# Tuning a minibinder against a TrfB-related DNA-binding protein

The target is a TrfB-related DNA-binding protein from Bacillales.

Target sequence: MGAVAIDVNANERKLEVMFPMDTKEGVETFLEHYTYLKELMYFSGDYDALIMVIDFEDAFDNCGLTVAERLIIQKVFIEDMKRVDIAKELGVTKQTVQNWSNRSIEKIAKYYKEVEESE

Starting minibinder: SKRRERYRRLVDRIEALLQQEFEHVPEHVLRMIRNIQRKLNAPGPVDLDQVFREIRPLRQGAAQLRQAKWEEALAQGRAEEYKARVMGPLGSNQ

Computed backbone of the complex, before any changes:
Amino acid sequence: MGAVAIDVNANERKLEVMFPMDTKEGVETFLEHYTYLKELMYFSGDYDALIMVIDFEDAFDNCGLTVAERLIIQKVFIEDMKRVDIAKELGVTKQTVQNWSNRSIEKIAKYYKEVEESE
Amino acid sequence: SKRRERYRRLVDRIEALLQQEFEHVPEHVLRMIRNIQRKLNAPGPVDLDQVFREIRPLRQGAAQLRQAKWEEALAQGRAEEYKARVMGPLGSNQ
Repeated sequence: MGAVAIDVNANERKLEVMFPMDTKEGVETFLEHYTYLKELMYFSGDYDALIMVIDFEDAFDNCGLTVAERLIIQKVFIEDMKRVDIAKELGVTKQTVQNWSNRSIEKIAKYYKEVEESE
Repeated sequence: SKRRERYRRLVDRIEALLQQEFEHVPEHVLRMIRNIQRKLNAPGPVDLDQVFREIRPLRQGAAQLRQAKWEEALAQGRAEEYKARVMGPLGSNQ
């Protein structure tokens, strides 16, 4: 609930500054708050949340995730499933779920890092 | 540049979101979108910091339209239907 102190009103900020999306920790923190930010966007008219969500969804679509990696992000962060339960559902080990989650987060962070470095 | 393309996709996604949800997007919002798109699509260098600042009032307009849509759903007793639709899976067309 209060896992991250987020400043959503920073003046002239880049989207990446509030979540350091070029790091695995930043991406993971953003994903943990994604549903909350989406609720702010749709139900409170929060325009900073709108930009963060839309920008992330573009990154999610373009960072090269496999079908399994997209599914893992959905289950872990959107459906808030425990990794052990996902493993049972998919017939894989808990470590495999964690590996897919880590790889997904890493690919997203790499995408944001590459966008920054291209300038 | 990747930053320029990212801003282009951002504005395009805002436009698509509004057009998906609204039969008639207000003309001043559409004009804002087209002005930004014109700058991002023009040949030659572009001041991307200035473009980012111009996206700010577009963000506000889009957010206000989204909130109005939510308030309409509440008034019509369709809040749960609307919430289920907009809170759906990430990347459903991927």

Every structure and binding effect here is a computational prediction, presumably a reasonable guess, but not a measurement.

The first trial, Q94M, looks binding-neutral in the prediction. It makes the binder's last residue more hydrophobic, but neither version can be placed reliably on the target. The starting design remains the baseline, the best design so far, on which each trial builds.

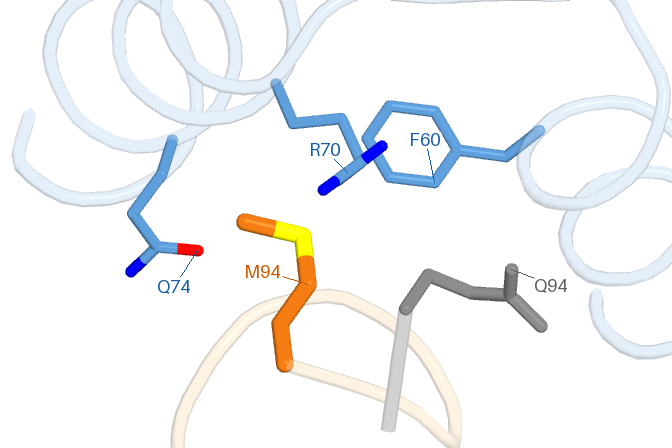
Q94M in an overlay near target Phe60, Arg70 and Gln74, with the old side chain gray, the new one orange and target residues blue. Each close-up shows one of several predicted models, with close polar atoms joined by dashes; the text goes by what most predictions agree on, which may be fewer bonds.

If M87D is engineered into helix 4, the target is expected to find the binder a looser partner. A greasy side chain becomes a short acid, though without a trustworthy pose for either design, no contact explains the loss.

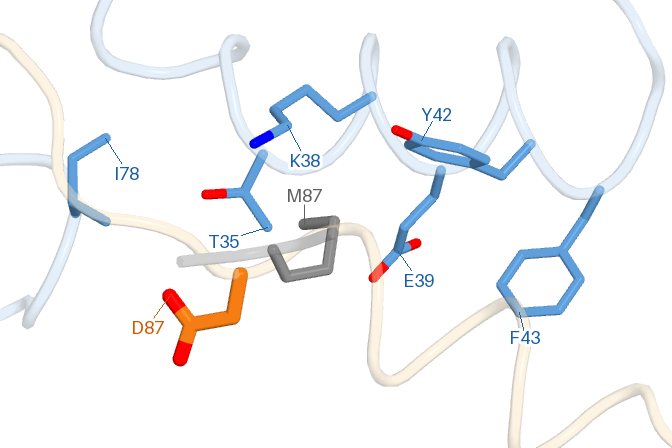
M87D near target Lys38, Glu39 and Phe43.

As for R6N with R56K, the pair is predicted to bind more loosely. Helix 1 loses a positive charge while helix 3 keeps one. Docking remains uncertain, and neither mutation can be blamed alone.

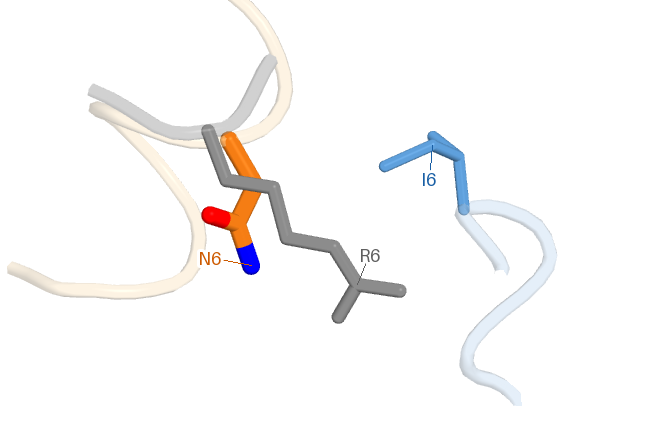
R6N in an overlay near target Ile6.

In this binder, W70H reduces predicted binding. Histidine gives helix 3 less hydrophobic surface than tryptophan, which may matter, but the models are too uncertain to show how.

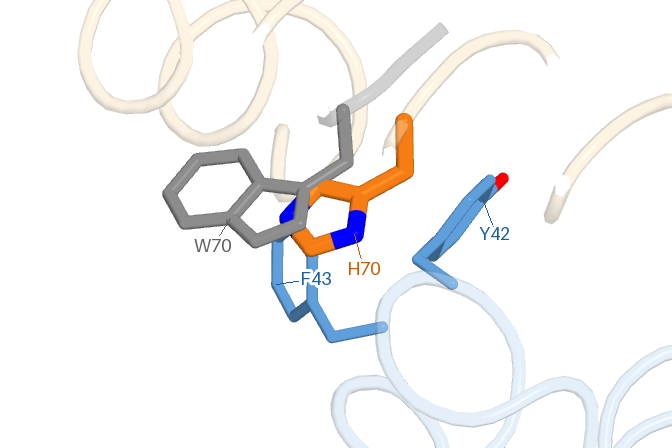
W70H beside target Tyr42 and Phe43.

R59L, also in helix 3, seems to leave modelled binding about the same. Trading a charge for a branched hydrocarbon does not settle the binder's position, so the baseline stays.

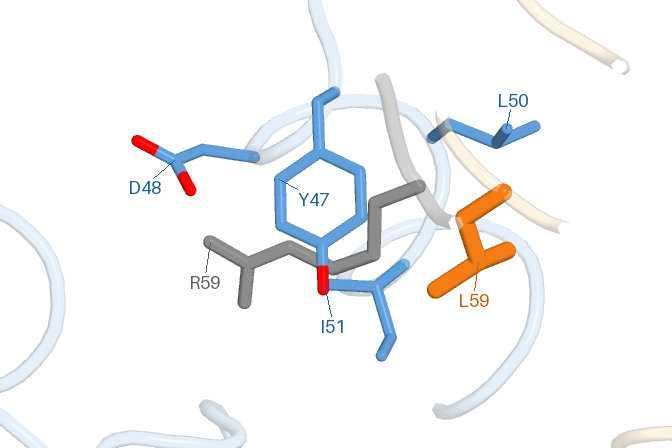
R59L near target Tyr47, Asp48 and Ile51.

With R3K built into helix 1, the target gains a tighter predicted partner. The complex now has a well-defined arrangement, in which binder Lys3 rests against target Glu119 and forms a salt bridge with it. Arginine is positive too, so charge alone does not explain the gain. R3K joins the baseline.

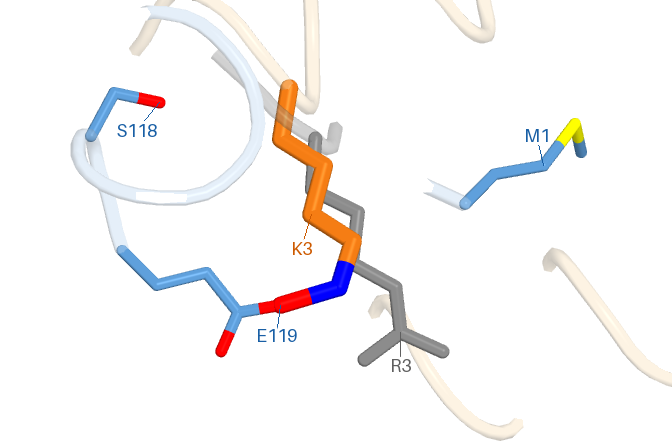
R3K near target Met1, Ser118 and Glu119.

Next door, K2A is computed to bind more loosely. Binder Lys2 forms a salt bridge with target Glu114 and touches target Ser118. Alanine cannot pair with the acid, which may be why the pose becomes uncertain.

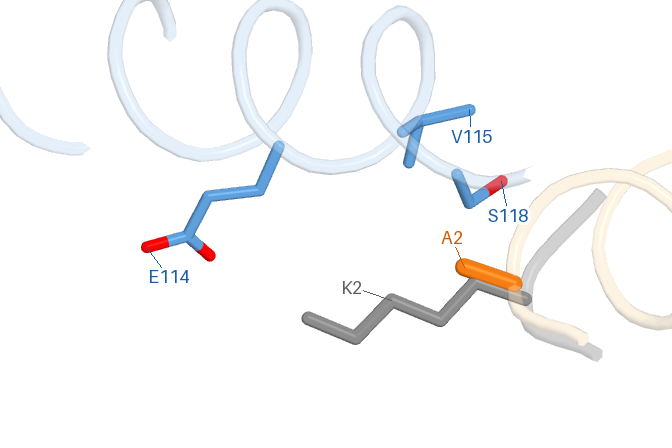
K2A beside target Glu114, Val115 and Ser118.

Further along helix 1, R13W sharply reduces predicted binding. Binder Arg13 lies against target Ile54 and makes salt bridges to target Asp58 and Asp61. A bulky, neutral ring probably suits this acidic patch poorly, and the variant has no dependable placement.

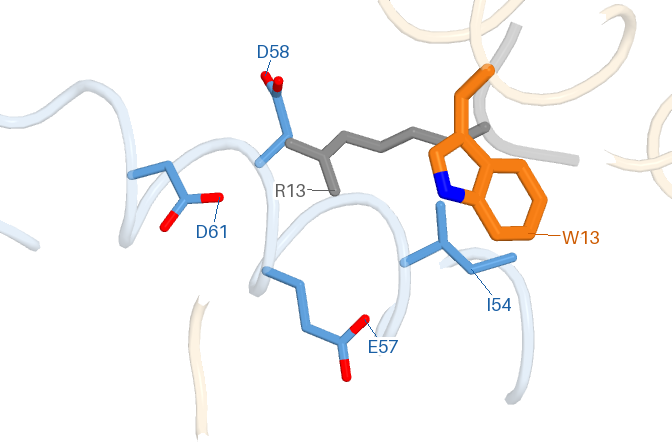
R13W near target Ile54, Asp58 and Asp61.

G88D, in the binder's tail loop, seems to hurt modelled binding. Its Gly88 makes a backbone hydrogen bond to target Lys38, whereas aspartate leaves the docking unresolved. The loop may need glycine's unusual backbone freedom.

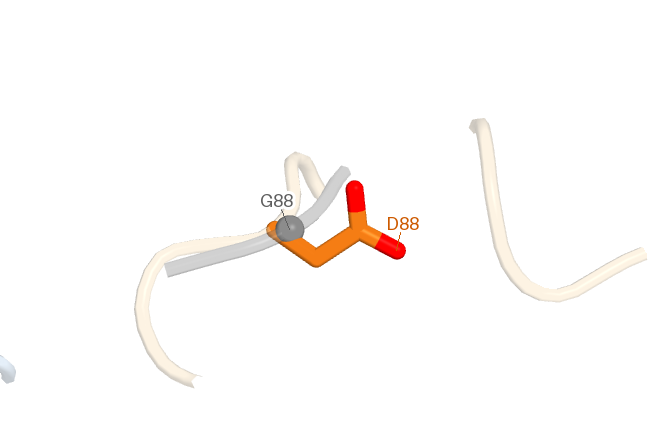
G88D, with no target residue close enough to draw.

If M87R and L90V go in together, the target is expected to hold the binder more loosely. Met87 in binder helix 4 touches target Lys38, Glu39 and Phe43. Leu90 in the binder's tail nestles against target Tyr34, Phe56 and Phe60, and its backbone hydrogen-bonds to target Gln74. The variant loses its clear pose, perhaps through the added charge, valine's shorter reach, or both.

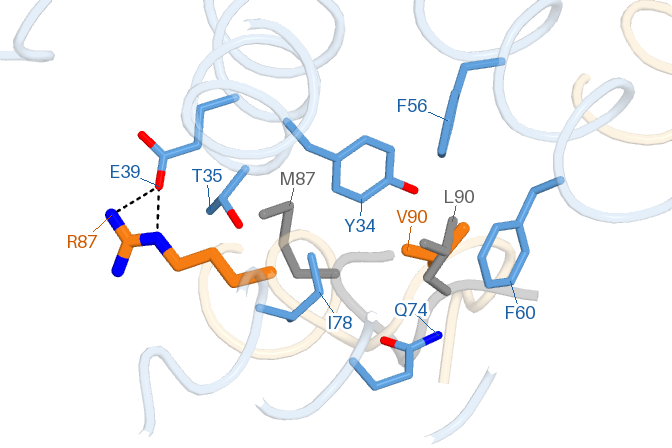
M87R and L90V near target Tyr34, Glu39, Phe56 and Phe60.

As for Q67M in helix 3, it is predicted to bind much like the baseline. Binder Gln67 touches target Ser44 and hydrogen-bonds to the backbone of target Gly45. Methionine gives up that bond but lies against both residues and target Phe43. The trade appears even, and glutamine stays.

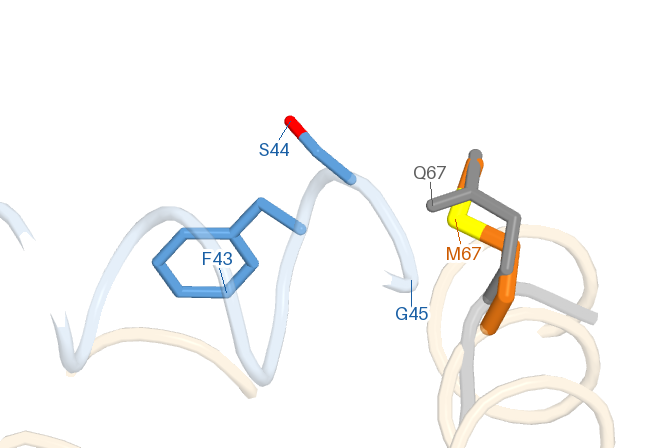
Q67M beside target Phe43, Ser44 and Gly45.

In helix 4, K83I reduces computed binding. Binder Lys83 leans on target Phe43, while the isoleucine variant cannot be placed reliably. A long, flexible chain may fit that ring better, and its charge may suit target Glu39 nearby.

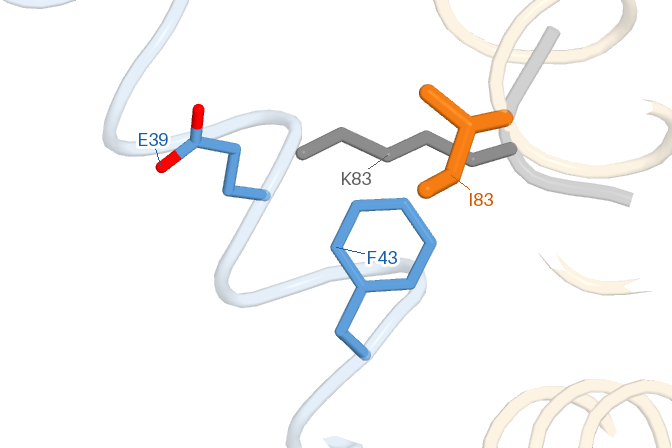
K83I beside target Glu39 and Phe43.

W70F with V86R seems to hurt binding in the prediction. Trp70 in binder helix 3 contacts target Phe43, and Val86 in binder helix 4 contacts target Tyr42 and Phe43. Shrinking one and charging the other leaves the pose in doubt, possibly by disturbing the fit around those rings, but their effects cannot be separated.

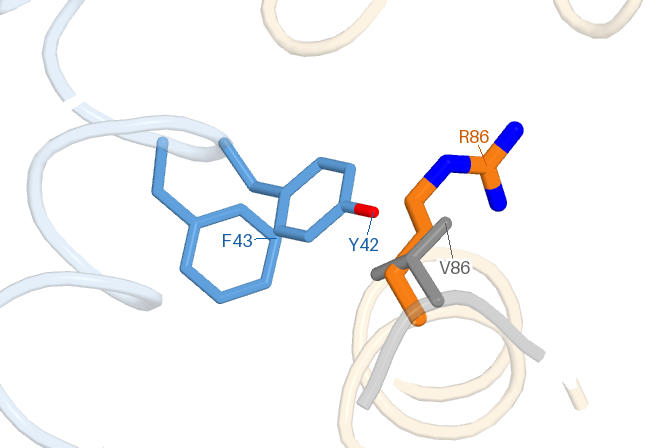
V86R beside target Tyr42 and Phe43.

With V86L alone, the target is predicted to find a looser partner. Valine's contacts with target Tyr42 and Phe43 give way to an uncertain pose. Leucine is also hydrophobic, so extra greasy bulk is apparently not what this spot favors.

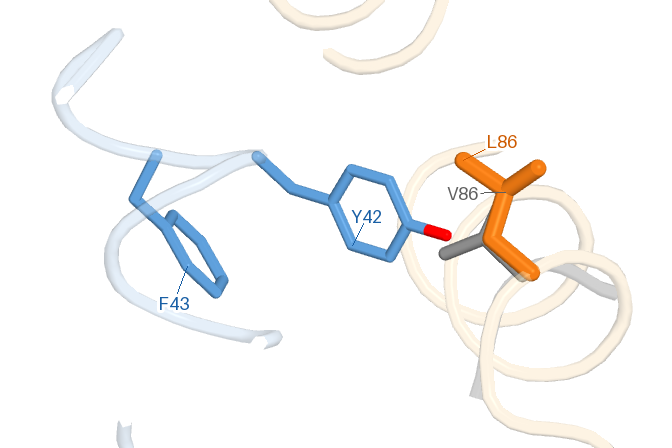
V86L beside target Tyr42 and Phe43.

As for R66L with V86R, this pair is predicted to bind far more tightly. In binder helix 3, Leu66 touches target Met41 and Tyr42 as arginine did, plausibly a better match for their nonpolar surfaces. Binder Arg86 keeps valine's contact with target Tyr42, loses target Phe43 and gains a backbone hydrogen bond to target Lys38. Binder Met87 also reaches target Thr35.

V86R fares poorly alongside W70F, so its context may matter. Positions 66 and 86 flank the same target tyrosine, and removing one arginine may make room for the other. Neither mutation is tested alone, and both enter the baseline.

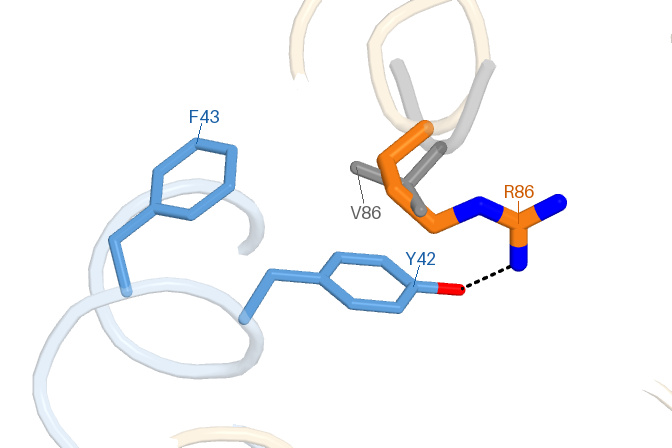
V86R near target Tyr42 and Phe43.

In this binder, Y82R greatly reduces predicted binding. Tyr82 in binder helix 4 sits against target Phe43, and with arginine the complex is no longer well defined. Losing an aromatic contact is a likely cause, perhaps compounded by positive charge crowding near binder Lys83 and Arg86.

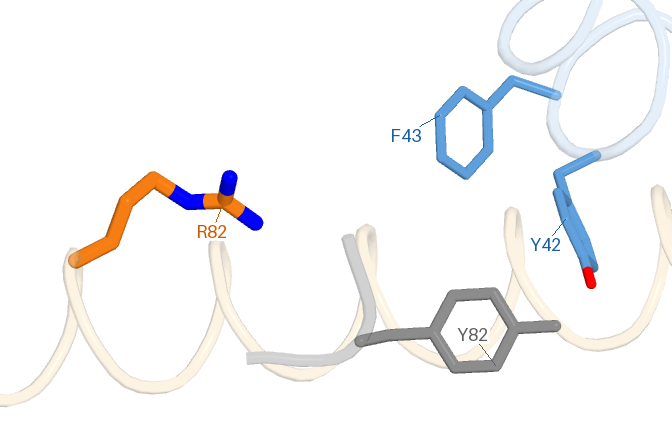
Y82R overlaid on the earlier pose, beside target Tyr42 and Phe43.

R59A seems to help modelled binding. Arg59 in binder helix 3 touches target Tyr47 and Ile51 and forms a salt bridge with target Asp48. Alanine keeps only the Ile51 contact, and binder Leu10 loses its own contact with that residue. These losses do not explain the gain. A small side chain may let the helix sit more comfortably, which would fit leucine bringing no benefit in the starting design. R59A joins the baseline.

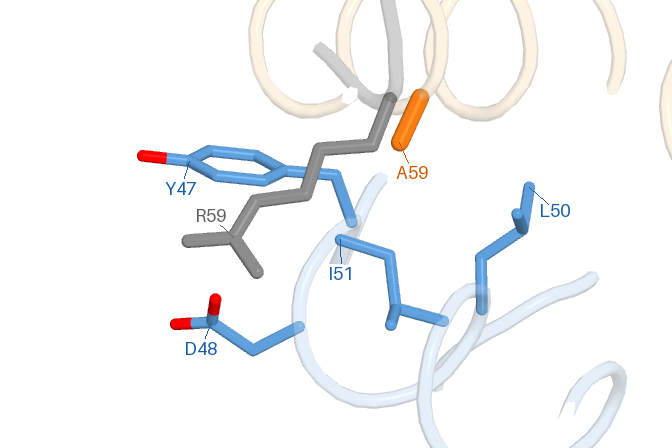
R59A near target Tyr47, Asp48 and Ile51.

If N93Q is engineered into the tail, the target is expected to find an essentially unchanged partner. Binder Asn93 only grazes target Glu57, and the longer glutamine makes no consistent contact, so little seems to be at stake. Asparagine stays.

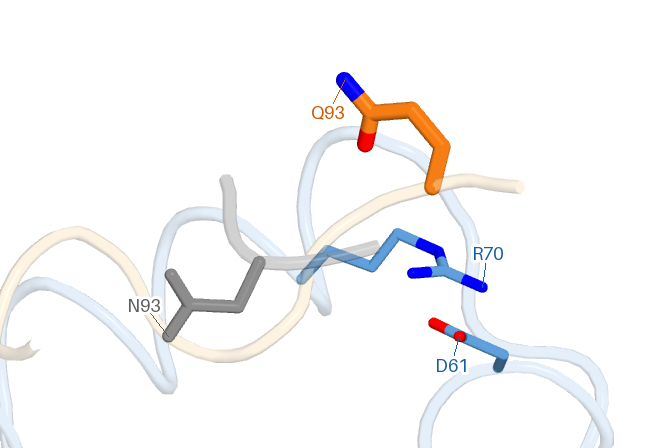
N93Q in an overlay near target Asp61 and Arg70.

The best design overall carries R3K, R59A, R66L and V86R, and its predicted binding is far better than that of the start.

Final sequence: SKKRERYRRLVDRIEALLQQEFEHVPEHVLRMIRNIQRKLNAPGPVDLDQVFREIRPLAQGAAQLLQAKWEEALAQGRAEEYKARRMGPLGSNQ

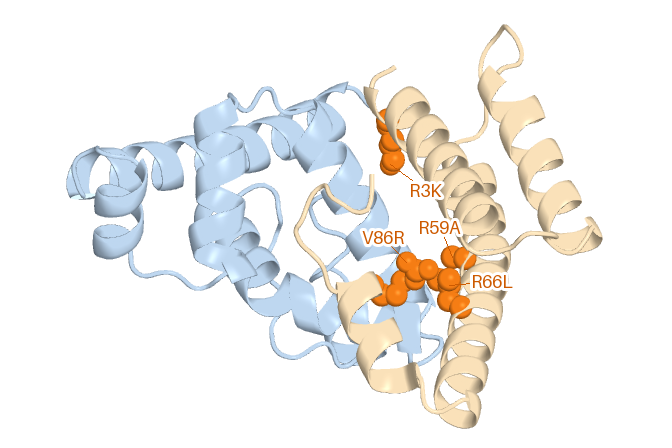
The final complex, with the target pale blue, the binder pale orange and side chains that differ from the start as orange spheres.

Against this target, the predictions favor positive side chains along binder helix 1. Lys2 pairs with target Glu114, Lys3 meets target Glu119, and Arg13 bridges target Asp58 and Asp61, with lysine preferred over arginine at position 3. Binder Arg6 and Arg9 add salt bridges to target Asp55 and Asp58, as does Arg56 in helix 3 to target Asp48.

Around target Met41, Tyr42 and Phe43, they favor hydrophobic and aromatic cover from binder Leu66, Trp70, Tyr82 and Met87, joined by the long chains of Lys83 and Arg86, the last supported only together with Leu66. They also favor a small binder residue at 59 facing target Ile51, glycine at 88, and leucine at 90 against target Tyr34, Phe56 and Phe60.

The predictions argue against stripping charge from binder positions 2 or 13, shrinking Trp70, putting charge at 82, 87 or 88, or assuming that a greasier residue at 83 or 86 will fit better.